Mutating an antibody Fv against an ArsR/SmtB family regulator

The target was a metalloregulator ArsR/SmtB family transcription factor from Roseibium, possibly a single domain of it.

Target sequence (residues cited without a prefix): MCSATTEGLVPSEDERLATVYRALAHPARLAILRRLRSEPGACCGDIVKCLPLAQSTVSQHLQALKDAGLLMCQVKGRCCHYRVNEAGLQFARAASADFLDEIRIVDATGSSDKAITAVEQPPVCCPEGADP

Starting Fv (heavy chain H:, light chain L:, each numbered sequentially): VH: EVQLQESGPSLVKPSQTLSLTCSVTGDSVRSHRWSWIRKFPGNKLEYMGYIDHDGSTLYHPSLKSRISITRDTSKNQYYLQLNSVTTEDTATYYCARHILNYWGQGTSVTVSS VL: DIVLTQSPATLSVTPGDSVSLSCRASQSVDVLLHWYQQKSHESPRLLIKYAEFLHSGIPSRFSGSGSGTDFTLSINSVETEDFGMYFCQQRLSDLLTFGGGTKLEIK

Structure prediction before any mutation:
Amino acid sequence: MCSATTEGLVPSEDERLATVYRALAHPARLAILRRLRSEPGACCGDIVKCLPLAQSTVSQHLQALKDAGLLMCQVKGRCCHYRVNEAGLQFARAASADFLDEIRIVDATGSSDKAITAVEQPPVCCPEGADP
Amino acid sequence: EVQLQESGPSLVKPSQTLSLTCSVTGDSVRSHRWSWIRKFPGNKLEYMGYIDHDGSTLYHPSLKSRISITRDTSKNQYYLQLNSVTTEDTATYYCARHILNYWGQGTSVTVSS
Amino acid sequence: DIVLTQSPATLSVTPGDSVSLSCRASQSVDVLLHWYQQKSHESPRLLIKYAEFLHSGIPSRFSGSGSGTDFTLSINSVETEDFGMYFCQQRLSDLLTFGGGTKLEIK
């Protein structure tokens, strides 16, 4: 990404938030996060037992979540012990809420909740397991 | 571009009500959370409270009995009322949007007899 | 209330120096801490969001770090326009609180 070169290392909030959204945009990764909240410190092998996925696919999901700052791991022997990264989660929650509040649409009656209540189809996503 | 401008009296007598207006352009007061902040002599900042997009309010506990924040969506303005002022309410008053990323210029208010 | 304690109260430096300003919270605010600059006769200006992210238009000589209770604002090679007040602000609570400020002044 060329956008980070001009004034040195200038962190972009939107780039970080988009990375979080990409990491969360897969049902398996949501399931992994729920599992790790209830069972902190699980290894990839433990997680594989609970998902209908190959170990290599689960490992790729774990790496994507870790790269987005949503997981941390501690290597012990042959295994990473994963847990949710609370600071990354707090950023994701606060920054996402702030962004969505900023783009709120206000209808002609003054109700912010009614302008979008018509259900839109989910956007067409990339094939399952594809990188963003 | 979003702009905020405070207006109101620069001098208020003790025991009276301070009333300030924030005029907003480039955005709607119905769309965001809008705040009042004041800076005392000596550079201390105090968050006074907000009015949110749904009209709900939150006030600093020390001001709760004296403060009211309201809005007029047809004028795209929101307001601060502070009752029963004392000289300790002398400050520069600011309106601000959302995560405090847009601020008005500030208006200096002196409370003295 | 979440109390933010800034230190030092005043920091006297020569342009070109690199400096760090401290903000300590009375309880964890995770990364929900912002930094503001206020020059004489101006409104506060948002510098840093969520402990580390530069707000749009802020020069890269500013950086932020920290989480939990200890936070730092760093200015690499202070410029003459950087003198003024610096405030930290938490937003873990909707009742926002500010630190007492650090005055950055020319030596």

Every structure and binding outcome here came from computation, not measurement.

1. L:F53K replaced a CDR-L2 ring that lay against the target's S12, E13, R16 and F91. The predicted verdict on this variant was an impaired binder. The lysine formed salt bridges with E13 and D14, but the Fv shifted and H:R97 lost its salt bridge to E102. Charge pairing apparently could not replace broad aromatic packing, and the starting design remained the running best.

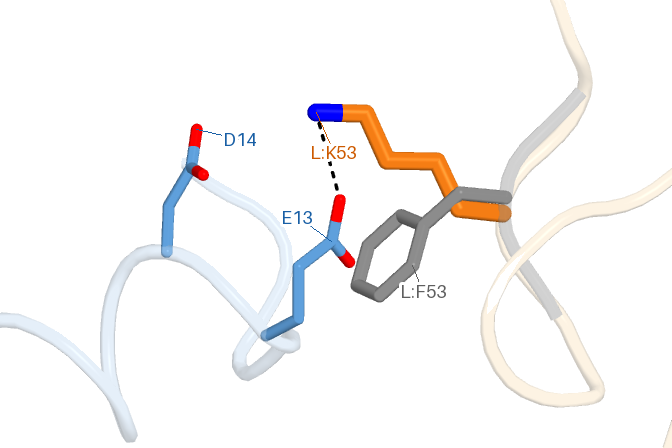
L:F53K near E13 and D14, with the old binder overlaid on the new pose, the old side chain gray, the new one orange and target residues blue. These views use one predicted model apiece and draw its polar contacts as dashes; the description keeps to bonds found in a majority of the models.

2. L:D30S/L:L54I/L:R91Y altered an aspartate hydrogen-bonded to Q90, a leucine with no lasting target contact, and an arginine salt-bridged to D98. Carrying these mutations, the binder was about unchanged in predicted binding. The serine still touched Q90, while the tyrosine met A94 and hydrogen-bonded to D98, perhaps standing in for the arginine. The set was not kept.

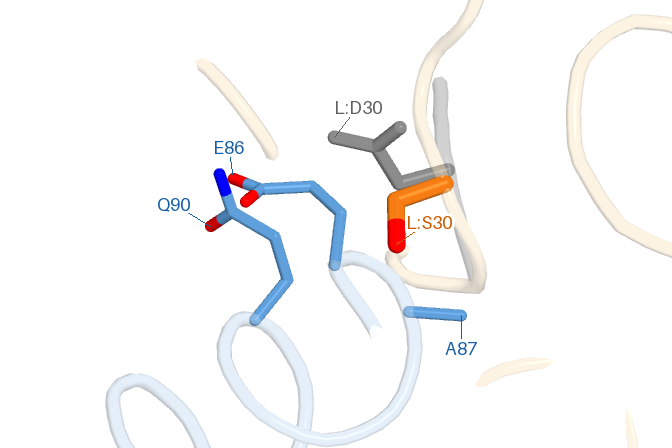
L:D30S with E86, A87 and Q90.

3. L:L32T shortened a CDR-L1 leucine that only grazed Q90 and A94. What followed for modelled binding was impairment. The complex could not be placed reliably, so the cause was uncertain; the leucine may have filled space or supported neighboring loops.

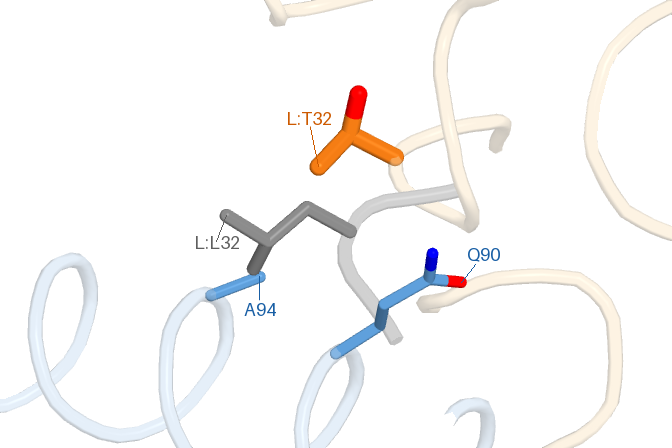
L:L32T with Q90 and A94.

4. H:I99P changed a CDR-H3 residue resting against D98. In this variant, predicted recognition of the target was better. The proline kept that contact and neighboring H:H98 gained a hydrogen bond to D98, although H:R97 lost its bridge to E102. Proline restricts the backbone and may have held the loop in a useful shape. This became the running best.

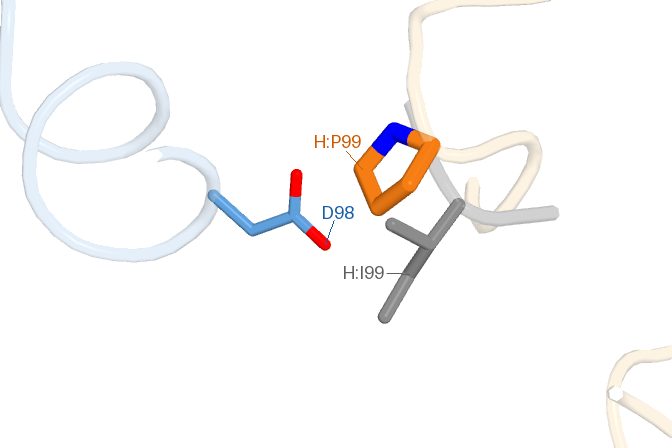
H:I99P with D98.

5. L:Y50S removed a CDR-L2 ring that contacted E13, F91, A94 and A95 and hydrogen-bonded to D98. The model indicated that this strongly disfavored complex formation. No dependable binding arrangement emerged. Serine retains a hydroxyl but is presumably too small to cover this largely nonpolar helical surface or reach D98.

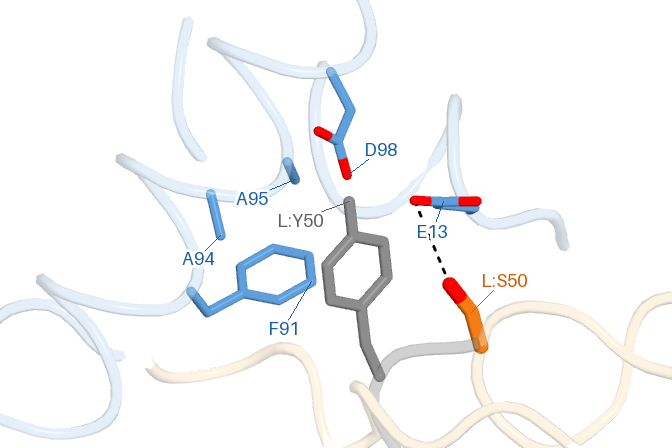
L:Y50S with E13, F91, A94, A95 and D98.

6. L:R91H replaced the CDR-L3 arginine that paired with D98. The computed verdict was a severely impaired binder, with no trustworthy model of the complex. Histidine is shorter than arginine or tyrosine and mostly neutral, so it probably could not engage D98 as they had.

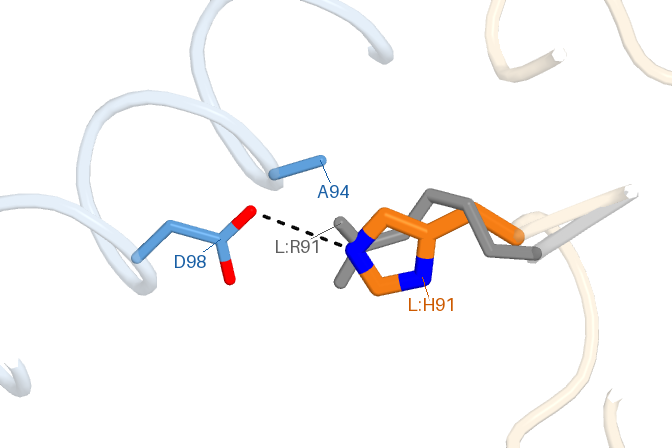
L:R91H with A94 and D98.

7. H:S31G/L:V31L/L:K49R changed a serine whose backbone hydrogen-bonded to R104, a valine against F91, and a framework lysine salt-bridged to E13. Relative to the running best, this binder was impaired in predicted binding. The glycine kept the backbone bond and the arginine paired with E13, D98 and E102, but the leucine only brushed A87 and F91. L:E52 also lost its bridge to R16, and L:R91 came near the like-charged R93. Extra salt bridges did not ensure a gain, though no single mutation could be blamed.

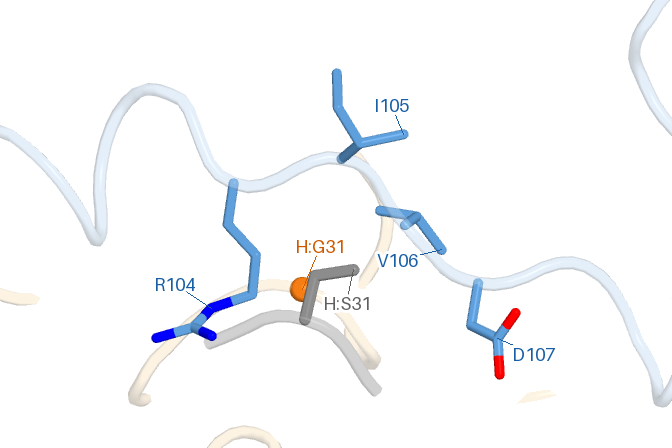
H:S31G with R104, I105, V106 and D107.

8. L:R91L put a nonpolar side chain in place of the arginine paired with D98. The expected consequence for binding was impairment. The leucine made a backbone hydrogen bond to Q90, the Fv settled differently, and H:H98 also lost its bond to D98. This suggested that L:91 needed a polar group able to reach that aspartate.

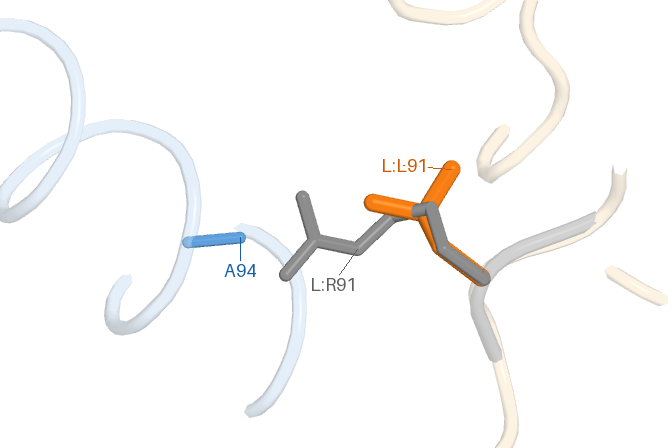
L:R91L near A94, with the old binder overlaid on the new pose.

9. L:V31I added a carbon to the CDR-L1 valine that touched F91. In this variant, modelled recognition was far poorer. The isoleucine still touched F91, so the contacts did not explain the drop. Together with the leucine variant, it hinted at little room for extra bulk.

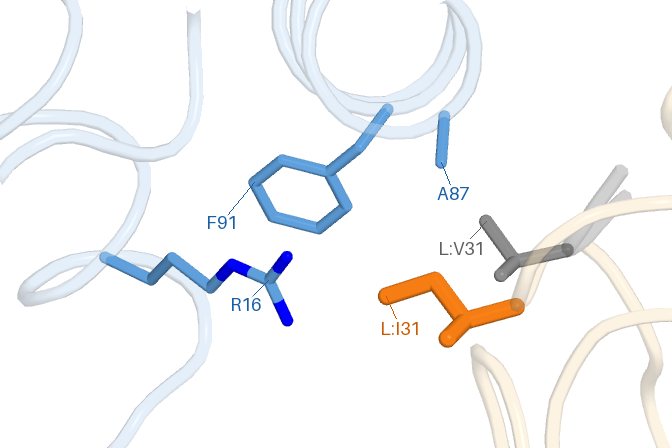
L:V31I with R16, A87 and F91.

10. H:N101H altered a CDR-H3 residue that made no persistent contact with the target. By prediction, it disfavored complex formation. The histidine made none either, while H:P99 lost touch with D98. An indirect effect on loop shape was possible but unproven.

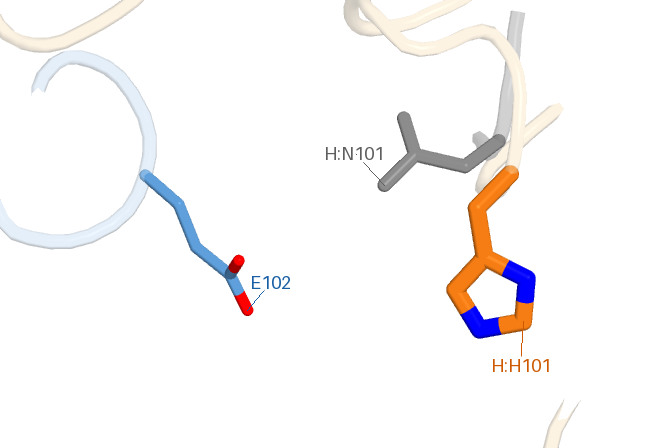
H:N101H with E102.

11. H:R97D reversed the charge of a CDR-H3 arginine that by then only skimmed E102. The predicted verdict was an impaired binder. The aspartate found no regular partner on the target. A negative charge probably suited this acidic stretch poorly, or the loop needed the arginine for support.

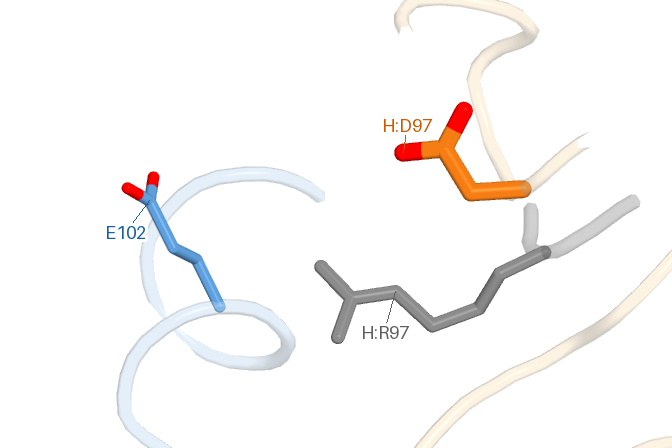
H:R97D with E102.

12. L:Y50W/L:F53E/L:R91H changed the tyrosine over F91, A94 and A95, the phenylalanine beside E13 and R16, and the arginine paired with D98. Carrying all three, the binder was greatly impaired in computed binding and could not be positioned reliably. L:R91H had been very damaging alone, and the glutamate may have repelled E13, so the result said little about tryptophan.

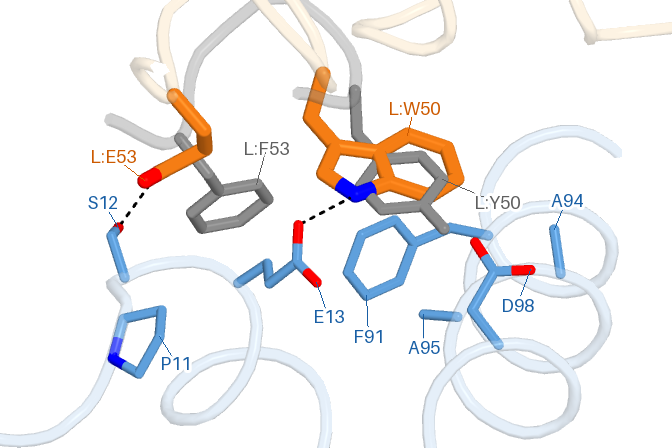
L:Y50W and L:F53E with P11, S12, E13, F91, A94, A95 and D98.

13. L:Y50N substituted a small amide for the ring spanning E13, F91, A94, A95 and D98. What followed for predicted binding was severe impairment, again without a credible pose. As with serine, hydrogen-bonding ability seemed no substitute for a large aromatic face.

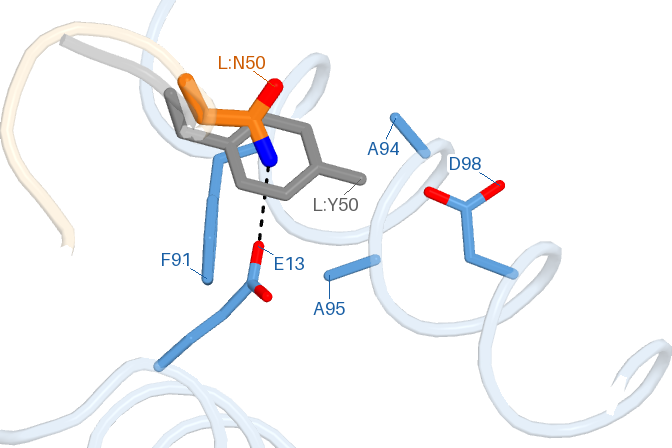
L:Y50N with E13, F91, A94, A95 and D98.

14. L:D30N neutralized a CDR-L1 aspartate that lay against A87 and Q90, close to the like-charged E86. Modelled recognition stayed essentially intact. The asparagine kept the packing and hydrogen-bonded to Q90, while H:P99, L:L32 and L:Y50 each lost some contact. Removing the charge was apparently not enough for a gain, and the mutation was not kept.

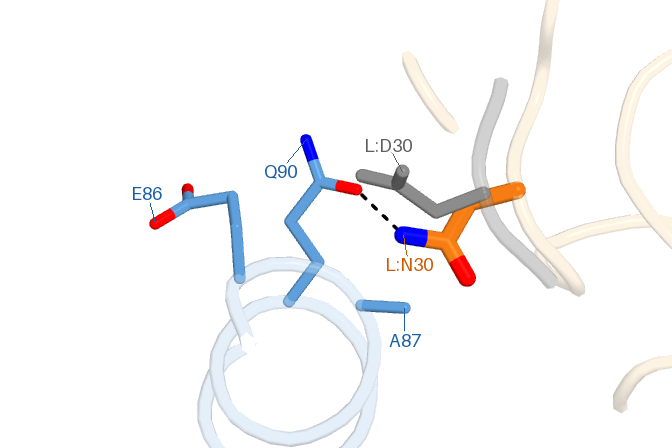
L:D30N with E86, A87 and Q90.

15. L:D30Y placed a ring at the same position, by E86, A87 and Q90. The model indicated that this favored complex formation. The tyrosine lay across all of these residues; H:S31 gained packing with V106 and L:K49 with E13, while H:P99 lost contact with D98. Since asparagine had brought no gain, the larger surface probably mattered more than charge removal alone. This became the running best.

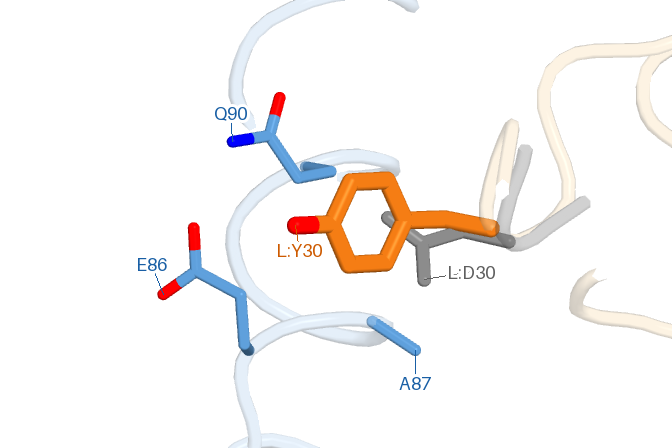
L:D30Y with E86, A87 and Q90.

16. H:H32I/L:Y50W/L:L92K changed a CDR-H1 histidine against E102, the tyrosine spanning E13, F91, A94, A95 and D98, and a CDR-L3 leucine grazing Q90. The predicted verdict was an improved binder. The isoleucine touched D101, the lysine made no lasting contact, and the tryptophan preserved the packing while hydrogen-bonding to E13 instead of D98. H:R97 regained its bridge to E102, although L:L32 and L:R91 lost touch with A94. The credit could not be divided, and all three mutations were kept.

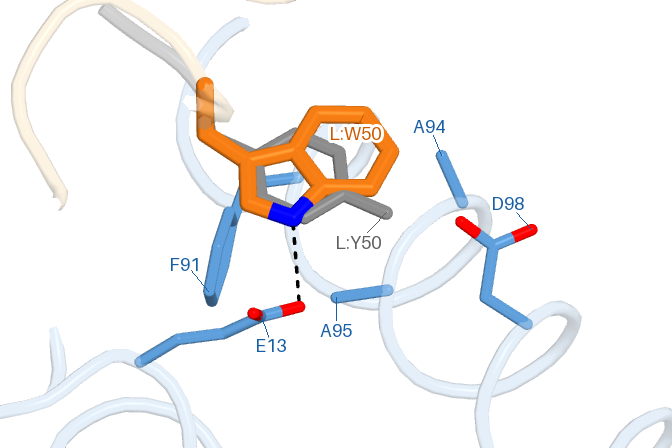
L:Y50W with E13, F91, A94, A95 and D98.

The best design overall carried H:H32I/H:I99P/L:D30Y/L:Y50W/L:L92K. It had a confidently modelled interface and was predicted to bind far better than the starting Fv.

Final sequence: VH: EVQLQESGPSLVKPSQTLSLTCSVTGDSVRSIRWSWIRKFPGNKLEYMGYIDHDGSTLYHPSLKSRISITRDTSKNQYYLQLNSVTTEDTATYYCARHPLNYWGQGTSVTVSS VL: DIVLTQSPATLSVTPGDSVSLSCRASQSVYVLLHWYQQKSHESPRLLIKWAEFLHSGIPSRFSGSGSGTDFTLSINSVETEDFGMYFCQQRKSDLLTFGGGTKLEIK

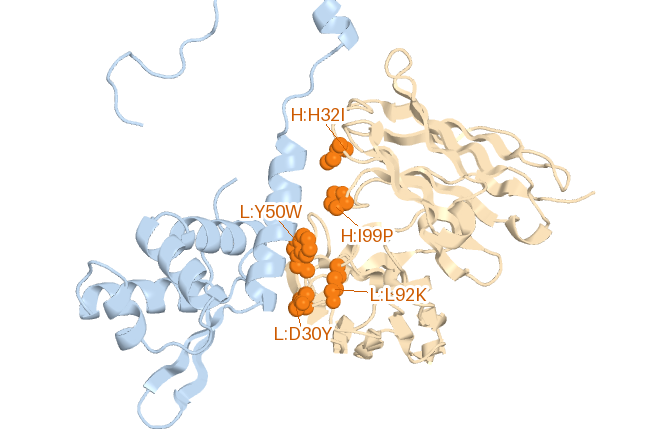
The final complex, with the target pale blue, the binder pale orange and side chains differing from the start as orange spheres.

The predictions favored aromatic coverage of the target's helices: tyrosine or tryptophan at L:50 over F91, A94 and A95, phenylalanine at L:53 by E13 and R16, and tyrosine at L:30 along E86, A87 and Q90. They also favored polar partners for its acidic residues, with L:R91 and H:H98 at D98, helped by proline at H:99, and H:R97 at E102. L:K49 paired with E13, and H:R30, H:S31 and H:H53 met the loop from R104 to D107, though their contributions were never isolated.

The predictions argued against small polar residues at L:50, lysine at L:53, histidine or leucine at L:91, and an acid at H:97. They also favored leaving L:V31, L:L32 and H:N101 alone, despite their modest or absent contacts.